Q: The target is UPF0235 protein A2W00_00375, from unclassified Candidatus Eisenbacteria.

Target sequence: MSARIAVRVHPGARRAGLQGWRDDGALRIAVAAPPEGGRANRALLELLSDVLGVRRSALTLVRGASARDKVVDVRGLEAAELRRRIAVALREQEGGASD

Starting antibody Fv: VH: EVQLLESGPGLVKPSQTLSLTCTVSGGSIDSGTALWSWIRQHPGKGLEWIGYISYSGSTNYNPSLKSRVAMSVDTSKNQFSLTLSSVTAADTAVYYCARALSLFRRFPIWGQGTLVTVSS VL: DIQMTQSPSSLSASVGDRVTIACRASQSIRNRLNWYQQKPGKAPKLLIYAAELLQSGVPSRFSGSGSGTDFTLTISSVRPEDFATYFCQQGYSRHLTFGQGTKVDIK

Predicted structure:
């Protein structure tokens, strides 16, 4: 099983993290990596792997390799569970975990 | 997938400095979400978090060990390291390196562990 | 520091039993509680994070619940490979701490 998620990526950010949902349903994501050399894409997939609790190999960038708007395929999660894990991660960021 | 392997001497004499290195393979140490961590386990006992370091060198140490602990990262070698000074027999333990994730600060990836014995 | 206390310290179970392990934090840690399994001679393995989220590759017979100070790990039907020691760990404070462990032995 798999699910897809639309994301809007902000490379070169001071701090990596989730920035919430856009009105169009895309998830806003900041990465510290610069955009060139595929670095922002690698940082994006690593962040999503961490947030969703899946192996990096379960993630495939299927659209938008050179664009800010991207689509990522996630193997091993159904769409509802994917969205639930995003919601949990967003609440954790709002809860102010110190580090 | 990321894999971790501890290396260093298995025997250290009292009052010396314990030094360990963790080699990261299958991924890059310069992850913005990773906290490169050391955790130890005394014989027959539970787990004690020692500290972690980000790829940029920012550290967070266990307060009970802070005066004796230093960590470093070498991004060119894809390695991070632990030193623990002035060791005693109480520092005998299995030492694990681990990748913590900054979200929820969980440890999904661990090295195999290396036993360090502090003995004369 | 946040003290994490597990109960029981050990238990015996037969294959097929439902096993429940408790973890209590000395102050609220919200949902920032993680569970690990450790077999002799091996590194710990992450099972559950954020109190209830199953790590990839962990069997669905494992589940977690709780928030605040009281947390539970449940194995719905114990299998032979589940005989191990289980640790909880809080990820809330700057000083990360583990529970003392719960050993699950075969009857």
């Amino acid at each position: 099983m798999s699910a897809r998620i639309a994301v809007r990526v902000h490379p070169g950010a001071r701090r990596a993290g989730l920035q919430g949902w856009r009105d169009d349903g895309a998830l806003r994501i900041a990465v510290a990596a610069p955009p060139e050399g595929g670095r922002a894409n690698r940082a994006l997939l690593e962040l999503l792997s961490d947030v969703l609790g899946v192996r990096r190999s379960a993630l495939t960038l299927v659209r938008g390799a050179s664009a800010r708007d991207k689509v990522v395929d996630v193997r091993g999660l159904e769409a509802a569970e994917l969205r639930r894990r995003i919601a949990v991660a967003l609440r954790e960021q709002e809860g102010g975990a110190s580090d | 997938e990321v894999q971790l392997l501890e290396s260093g001497p298995g025997l250290v004499k009292p009052s010396q400095t314990l030094s360990l290195t963790c080699t990261v393979s299958g991924g890059s140490i310069d992850s913005g979400t990773a906290l490169w961590s050391w955790i130890r386990q005394h014989p027959g006992k539970g787990l004690e978090w020692i500290g972690y370091i980000s790829y940029s060198g920012s550290t967070n140490y266990n307060p009970s060990l802070k005066s004796r602990v230093a960590m470093s990262v070498d991004t060119s070698k894809n390695q991070f390291s632990l030193t623990l000074s002035s060791v005693t027999a109480a520092d005998t333990a299995v030492y694990y390196c681990a990748r913590a994730l900054s979200l929820f600060r969980r440890f999904p990836i661990w090295g195999q562990g290396t036993l360090v014995t502090v003995s004369s | 520091d946040i003290q994490m206390t597990q109960s029981p310290s050990s238990l015996s179970a037969s294959v097929g039993d439902r096993v429940t392990i408790a973890c209590r934090a000395s102050q609220s840690i919200r949902n920032r509680l993680n569970w690990y399994q450790q077999k002799p001679g091996k590194a710990p393995k992450l099972l559950i994070y954020a109190a209830e989220l199953l790590q990839s590759g962990v069997p669905s017979r494992f589940s977690g619940s709780g928030s605040g100070t009281d947390f539970t790990l449940t194995i719905s039907s114990v299998r032979p490979e589940d005989f191990a020691t289980y640790f909880c760990q809080q990820g809330y404070s700057r000083h990360l701490t583990f529970g003392q462990g719960t050993k699950v032995d075969i009857k």

A: All structures and binding effects here are computed predictions, with no experimental measurements behind them.

Q: With each chain numbered sequentially, H: and L: marking the antibody's heavy and light chains, and target residues unprefixed, what does H:L35→K do?

A: H:L35, in CDR-H1, has no consistent contact with the target. Predicted binding is about the same with lysine, so the starting design remains the template, the best design so far, on which each mutant is built. The lysine only grazes D99, probably too loosely for their opposite charges to matter.

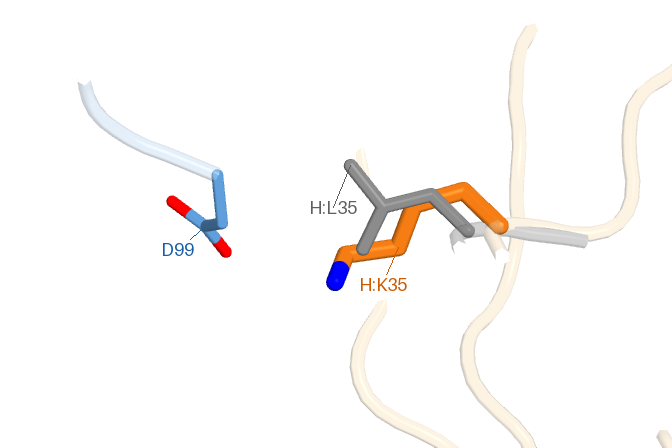
H:L35→K near target D99, with the old side chain gray, the new one orange and the target blue. Dashes in these pictures mark polar contacts in a single prediction; some don't hold up in repeat predictions, and the text doesn't count them.

Q: In CDR-L1, L:R32 forms a salt bridge with E92, hydrogen-bonds to its backbone and lies against E92 and A97. What happens with L:R32→P?

A: Predicted affinity holds about level, and the template stays. Proline keeps only a faint contact with E92, but nearby L:R30 gains a salt bridge to that glutamate. One arginine may be compensating for the loss of the other.

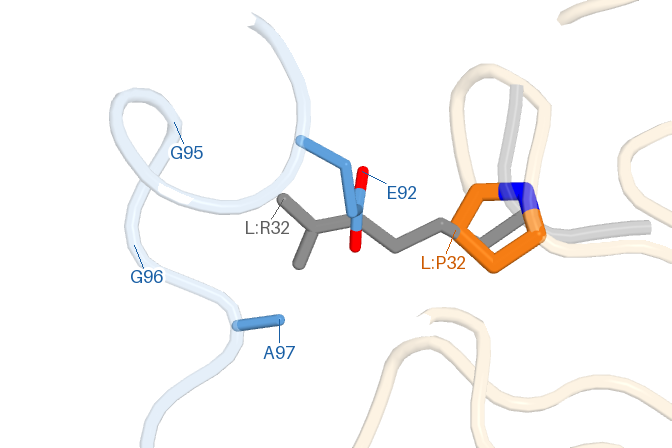
L:R32→P with target E92, G95, G96 and A97.

Q: What about H:L103→M, where the CDR-H3 leucine rests against V51, A89 and E92?

A: This replacement is computed to be neutral and is not kept. Methionine retains V51 and A89 and trades E92 for Q93. The two hydrophobic side chains seem to cover this helical surface about equally well.

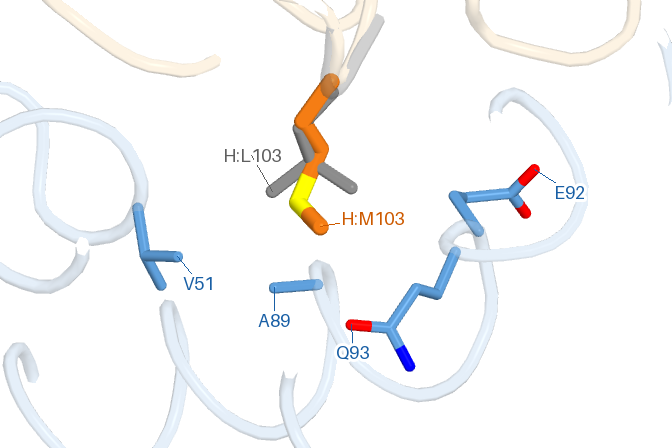
H:L103→M among target V51, A89, E92 and Q93.

Q: H:S28 in CDR-H1 makes no lasting target contact. How does H:S28→K fare?

A: Predicted binding is essentially unchanged, so serine stays. Lysine finds no partner either, which suggests that adding positive charge does little unless it reaches the target.

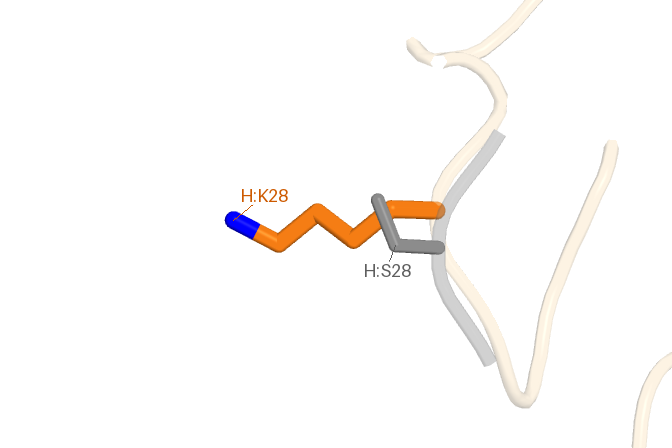
H:S28→K, with no target residue close enough to be drawn.

Q: L:S56 in CDR-L2 touches V54 and shares a backbone-to-backbone hydrogen bond with G53. What comes of L:S56→M?

A: The mutant matches the template in predicted affinity and is set aside. Methionine preserves both interactions and also reaches G76, without apparent benefit. A bond between backbones needs no particular side chain, which may explain the tolerance.

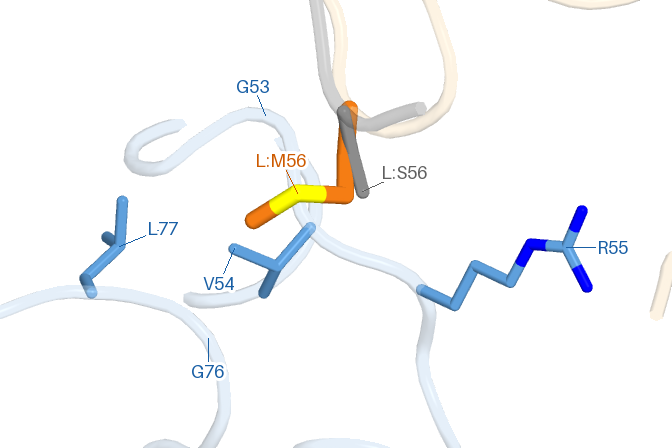
L:S56→M beside target G53, V54, R55, G76 and L77.

Q: In CDR-H3, H:R106 hydrogen-bonds to the backbone of D50. What does H:R106→Y do?

A: It leaves predicted binding about where it was, and the template is retained. Tyrosine also bonds to the D50 backbone, so that interaction does not appear to need a charge. Elsewhere, H:T33 loses its hydrogen bond to D50 and H:L103 its contact with E92, at no evident net cost.

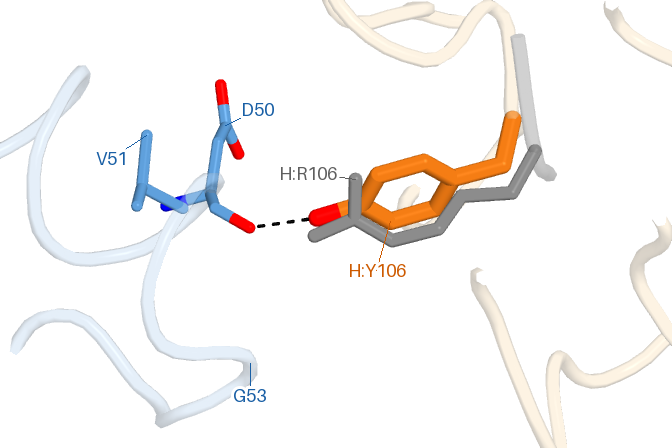
H:R106→Y with target D50, V51 and G53.

Q: And H:R106→L, replacing that same hydrogen-bonding arginine?

A: This too is computed to be neutral and is not carried forward. Leucine has no stable target contact, H:T33 loses its bond to D50, and H:L103 loses A89 and E92. Meanwhile, L:R30 meets G95, and L:N31 touches and hydrogen-bonds to E92. The light chain's gains may offset the heavy chain's losses.

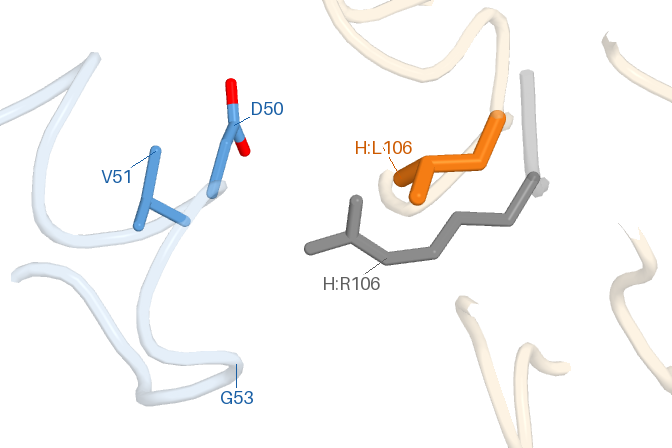
H:R106→L with target D50, V51 and G53.

Q: L:R94 in CDR-L3 only brushes S98. What is the result of L:R94→S?

A: There is no clear shift in predicted affinity, so arginine remains. The serine hydrogen-bonds to S98 through its own backbone. S98 lies near the end of the target chain, where flexibility could limit the value of such a bond.

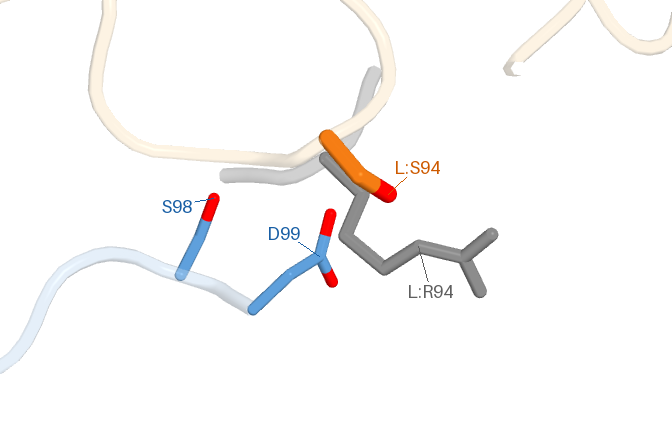
L:R94→S near target S98 and D99.

Q: H:L101 in CDR-H3 sits against D50. How does H:L101→T compare?

A: Predicted binding is stronger, and this mutant becomes the template. Threonine sits against D50 as well, so the contacts alone do not explain the gain. Plausibly, a smaller, polar side chain is a better neighbor than leucine for a charged aspartate, which also forms a salt bridge with H:R99.

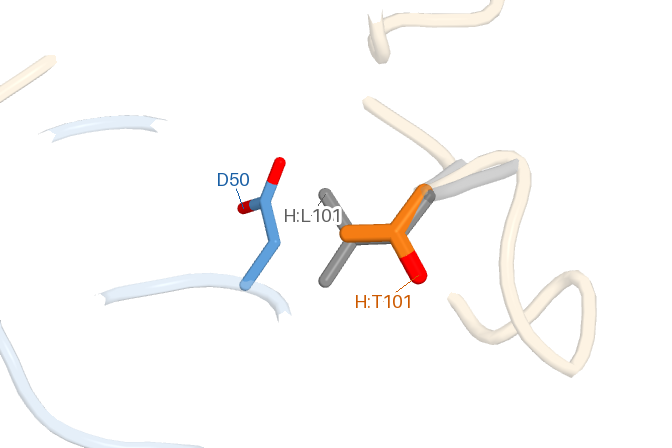
H:L101→T beside target D50.

Q: L:N31 in CDR-L1 makes only glancing contact with V88 and E92. What does L:N31→I do on the new template?

A: Predicted affinity increases greatly, and the replacement joins H:T101 in the template. Isoleucine settles against E92, while H:E1 loses a hydrogen bond to the R56 backbone. Glutamate has a nonpolar stretch beneath its charged tip, and a branched hydrophobic side chain may fit well there, although so modest a contact change does not fully explain the size of the gain.

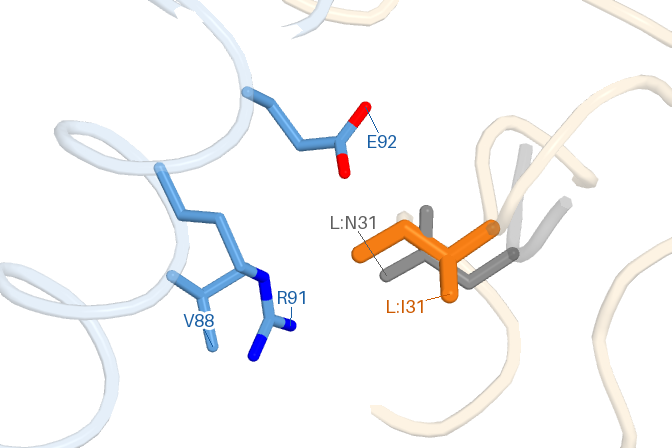
L:N31→I with target V88, R91 and E92.

Q: H:R106 still bonds to the D50 backbone. What happens with H:R106→P?

A: The replacement is computed to be favorable, so the template now carries H:T101, L:I31 and H:P106. Proline makes no persistent target contact, though H:E1 gains a hydrogen bond to the S57 backbone. Simply removing arginine seems insufficient, since tyrosine and leucine are neutral, albeit on the earlier template. Proline's ring restricts the backbone and may hold CDR-H3 in a suitable shape.

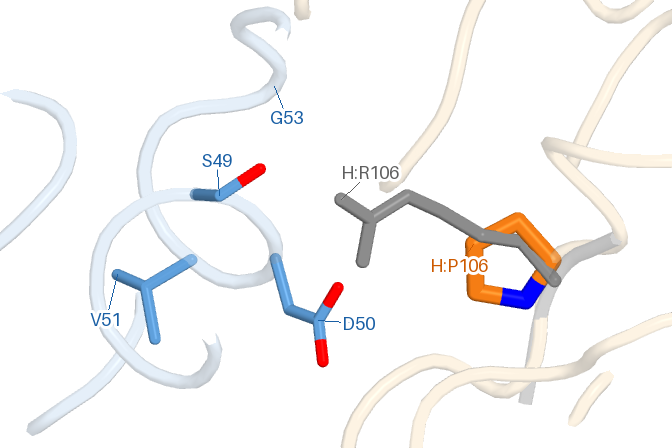
H:R106→P with target S49, D50, V51 and G53.

Q: In this template, H:L103 lies against A89, E92 and Q93. What about H:L103→I?

A: Predicted binding is much the same, and leucine stays. Isoleucine keeps only Q93, while neighboring H:F104 picks up A89. The two loop positions may share the work of covering this helix.

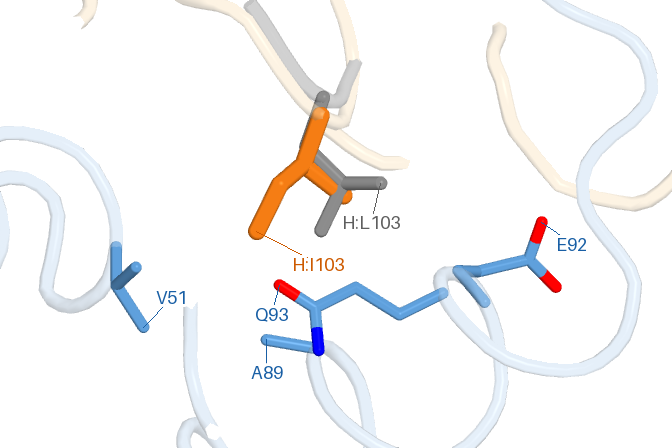
H:L103→I among target V51, A89, E92 and Q93.

Q: H:Y52 in CDR-H2 has no regular partner on the target. What follows from H:Y52→G?

A: The computed effect is neutral, leaving the template as it is. Glycine has no partner either. H:T33 gains contact with A16 and L:R32 bonds to the G96 backbone, while H:E1 loses a hydrogen bond to S57 and L:Y92 parts from A97. These scattered changes may roughly cancel.

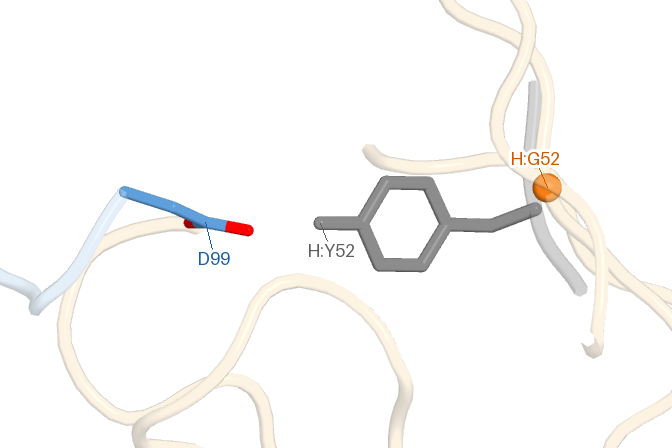
H:Y52→G with target D99.

Q: And H:Y52→R, at that same unengaged tyrosine?

A: Predicted affinity again hardly moves, so tyrosine is retained. Arginine forms a salt bridge with D99, H:R105 also contacts D99, and H:E1 loses a hydrogen bond to S57. D99 is the target's terminal residue, probably mobile and surrounded by water, so a salt bridge there may be worth little.

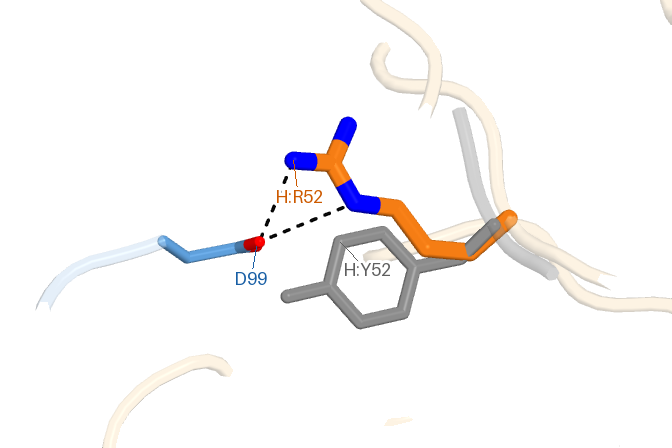
H:Y52→R with target D99.

Q: L:Y92 in CDR-L3 leans on A97. How does L:Y92→I turn out?

A: Predicted binding is neither clearly stronger nor weaker, and the template stands. Isoleucine makes no sustained target contact, and L:R32 loses touch with G96. This again suggests that contacts with the target's tail contribute little.

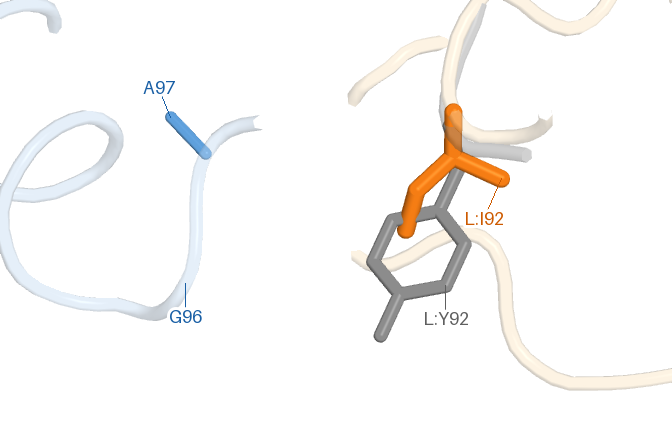
L:Y92→I near target G96 and A97.

Q: H:T101 rests against D50. What does H:T101→E do?

A: Predicted affinity decreases sharply, so threonine stays. Glutamate still lies against D50, and H:E1 loses its contact with R55. The likely cause is repulsion between neighboring negative charges. That fits the series at this position, where the predictions favor uncharged, polar threonine over hydrophobic leucine and strongly disfavor an acid.

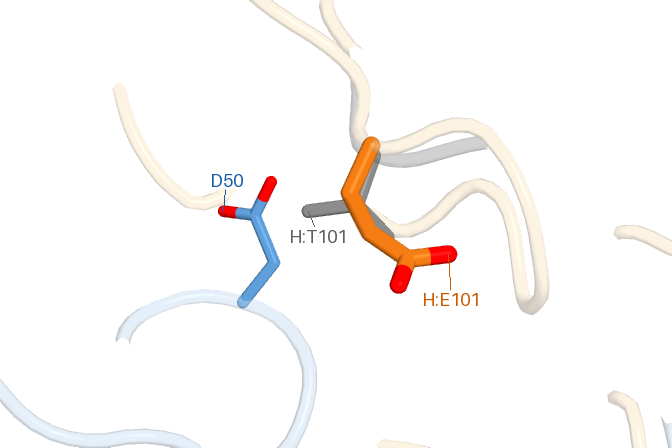
H:T101→E beside target D50.

Q: H:N60 in CDR-H2 does not consistently reach the target. What about H:N60→H?

A: It is computed to make no real difference and is not adopted. Histidine does not engage the target either, which probably accounts for the result. L:R32 loses its contact with G96 without apparent penalty.

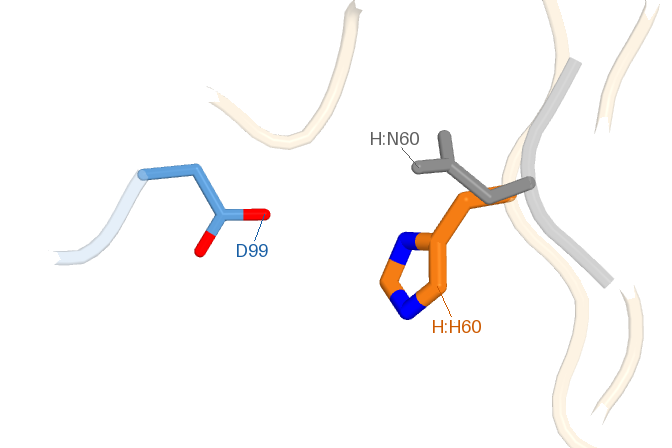
H:N60→H with target D99.

Q: L:L53 in CDR-L2 lies alongside R85. What is the effect of L:L53→F?

A: Predicted binding stays about level, and leucine is kept. Phenylalanine spreads across R84, R85 and V88, but H:F104 loses its own contact with V88. The larger ring may be redistributing contact between the chains more than adding to it.

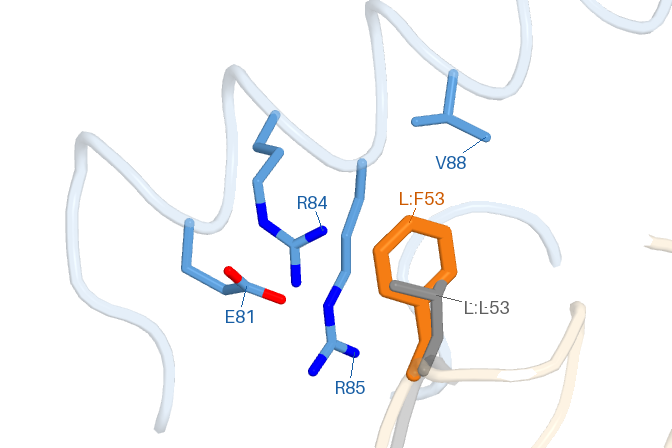
L:L53→F with target E81, R84, R85 and V88.

Q: Which design is best overall?

A: It is the template carrying H:L101→T + L:N31→I + H:R106→P. Its predicted binding is far stronger than that of the starting design, and its interface is modelled with confidence.

Final sequence: VH: EVQLLESGPGLVKPSQTLSLTCTVSGGSIDSGTALWSWIRQHPGKGLEWIGYISYSGSTNYNPSLKSRVAMSVDTSKNQFSLTLSSVTAADTAVYYCARATSLFRPFPIWGQGTLVTVSS VL: DIQMTQSPSSLSASVGDRVTIACRASQSIRIRLNWYQQKPGKAPKLLIYAAELLQSGVPSRFSGSGSGTDFTLTISSVRPEDFATYFCQQGYSRHLTFGQGTKVDIK

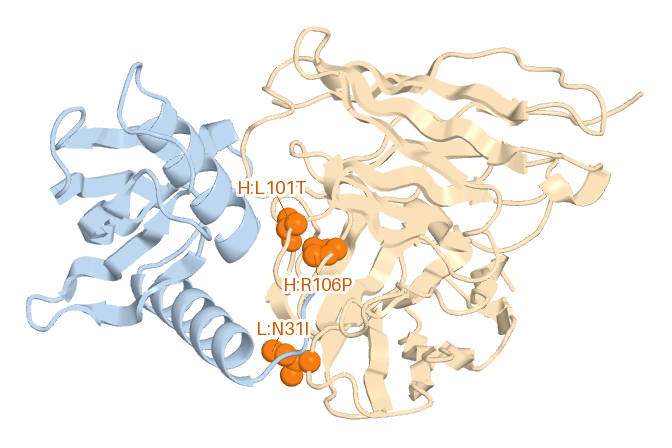
The whole final complex, with the target pale blue, the binder pale orange and the side chains that differ from the start as orange spheres.

Q: What does this target want from a binder?

A: The predictions favor a binder that meets the target's acidic helical patches with arginines and well-fitted, uncharged neighbors. At E46 and D50, H:R99 supplies salt bridges and H:S31 hydrogen-bonds to E46. Beside D50, the preferred residue is small, polar H:T101. In the same loop, H:P106 is favored, perhaps for its rigidity.

Around E92, L:R30 and L:R32 supply salt bridges and may partly substitute for one another, while branched, hydrophobic L:I31 gives the largest predicted gain. H:L103 and H:F104 cover the helix from V88 to Q93, with methionine or isoleucine tolerated in place of the leucine.

Elsewhere, L:E52 pairs with R84, the L:L54 backbone bonds to R85, L:Y49 and L:S56 hydrogen-bond to the backbone around G53, and H:E1 meets R55 through S57. Of these, only L:S56 is varied, so the roles of the others, like those of H:S31, H:R99, H:F104 and L:R30, rest on modelled contacts.

The clearest thing to avoid is an acidic side chain in place of H:T101, next to D50. The predictions also give little reward for extra bonds to the target's tail, for positive charge that finds no partner, or for added bulk at L:L53 and L:S56.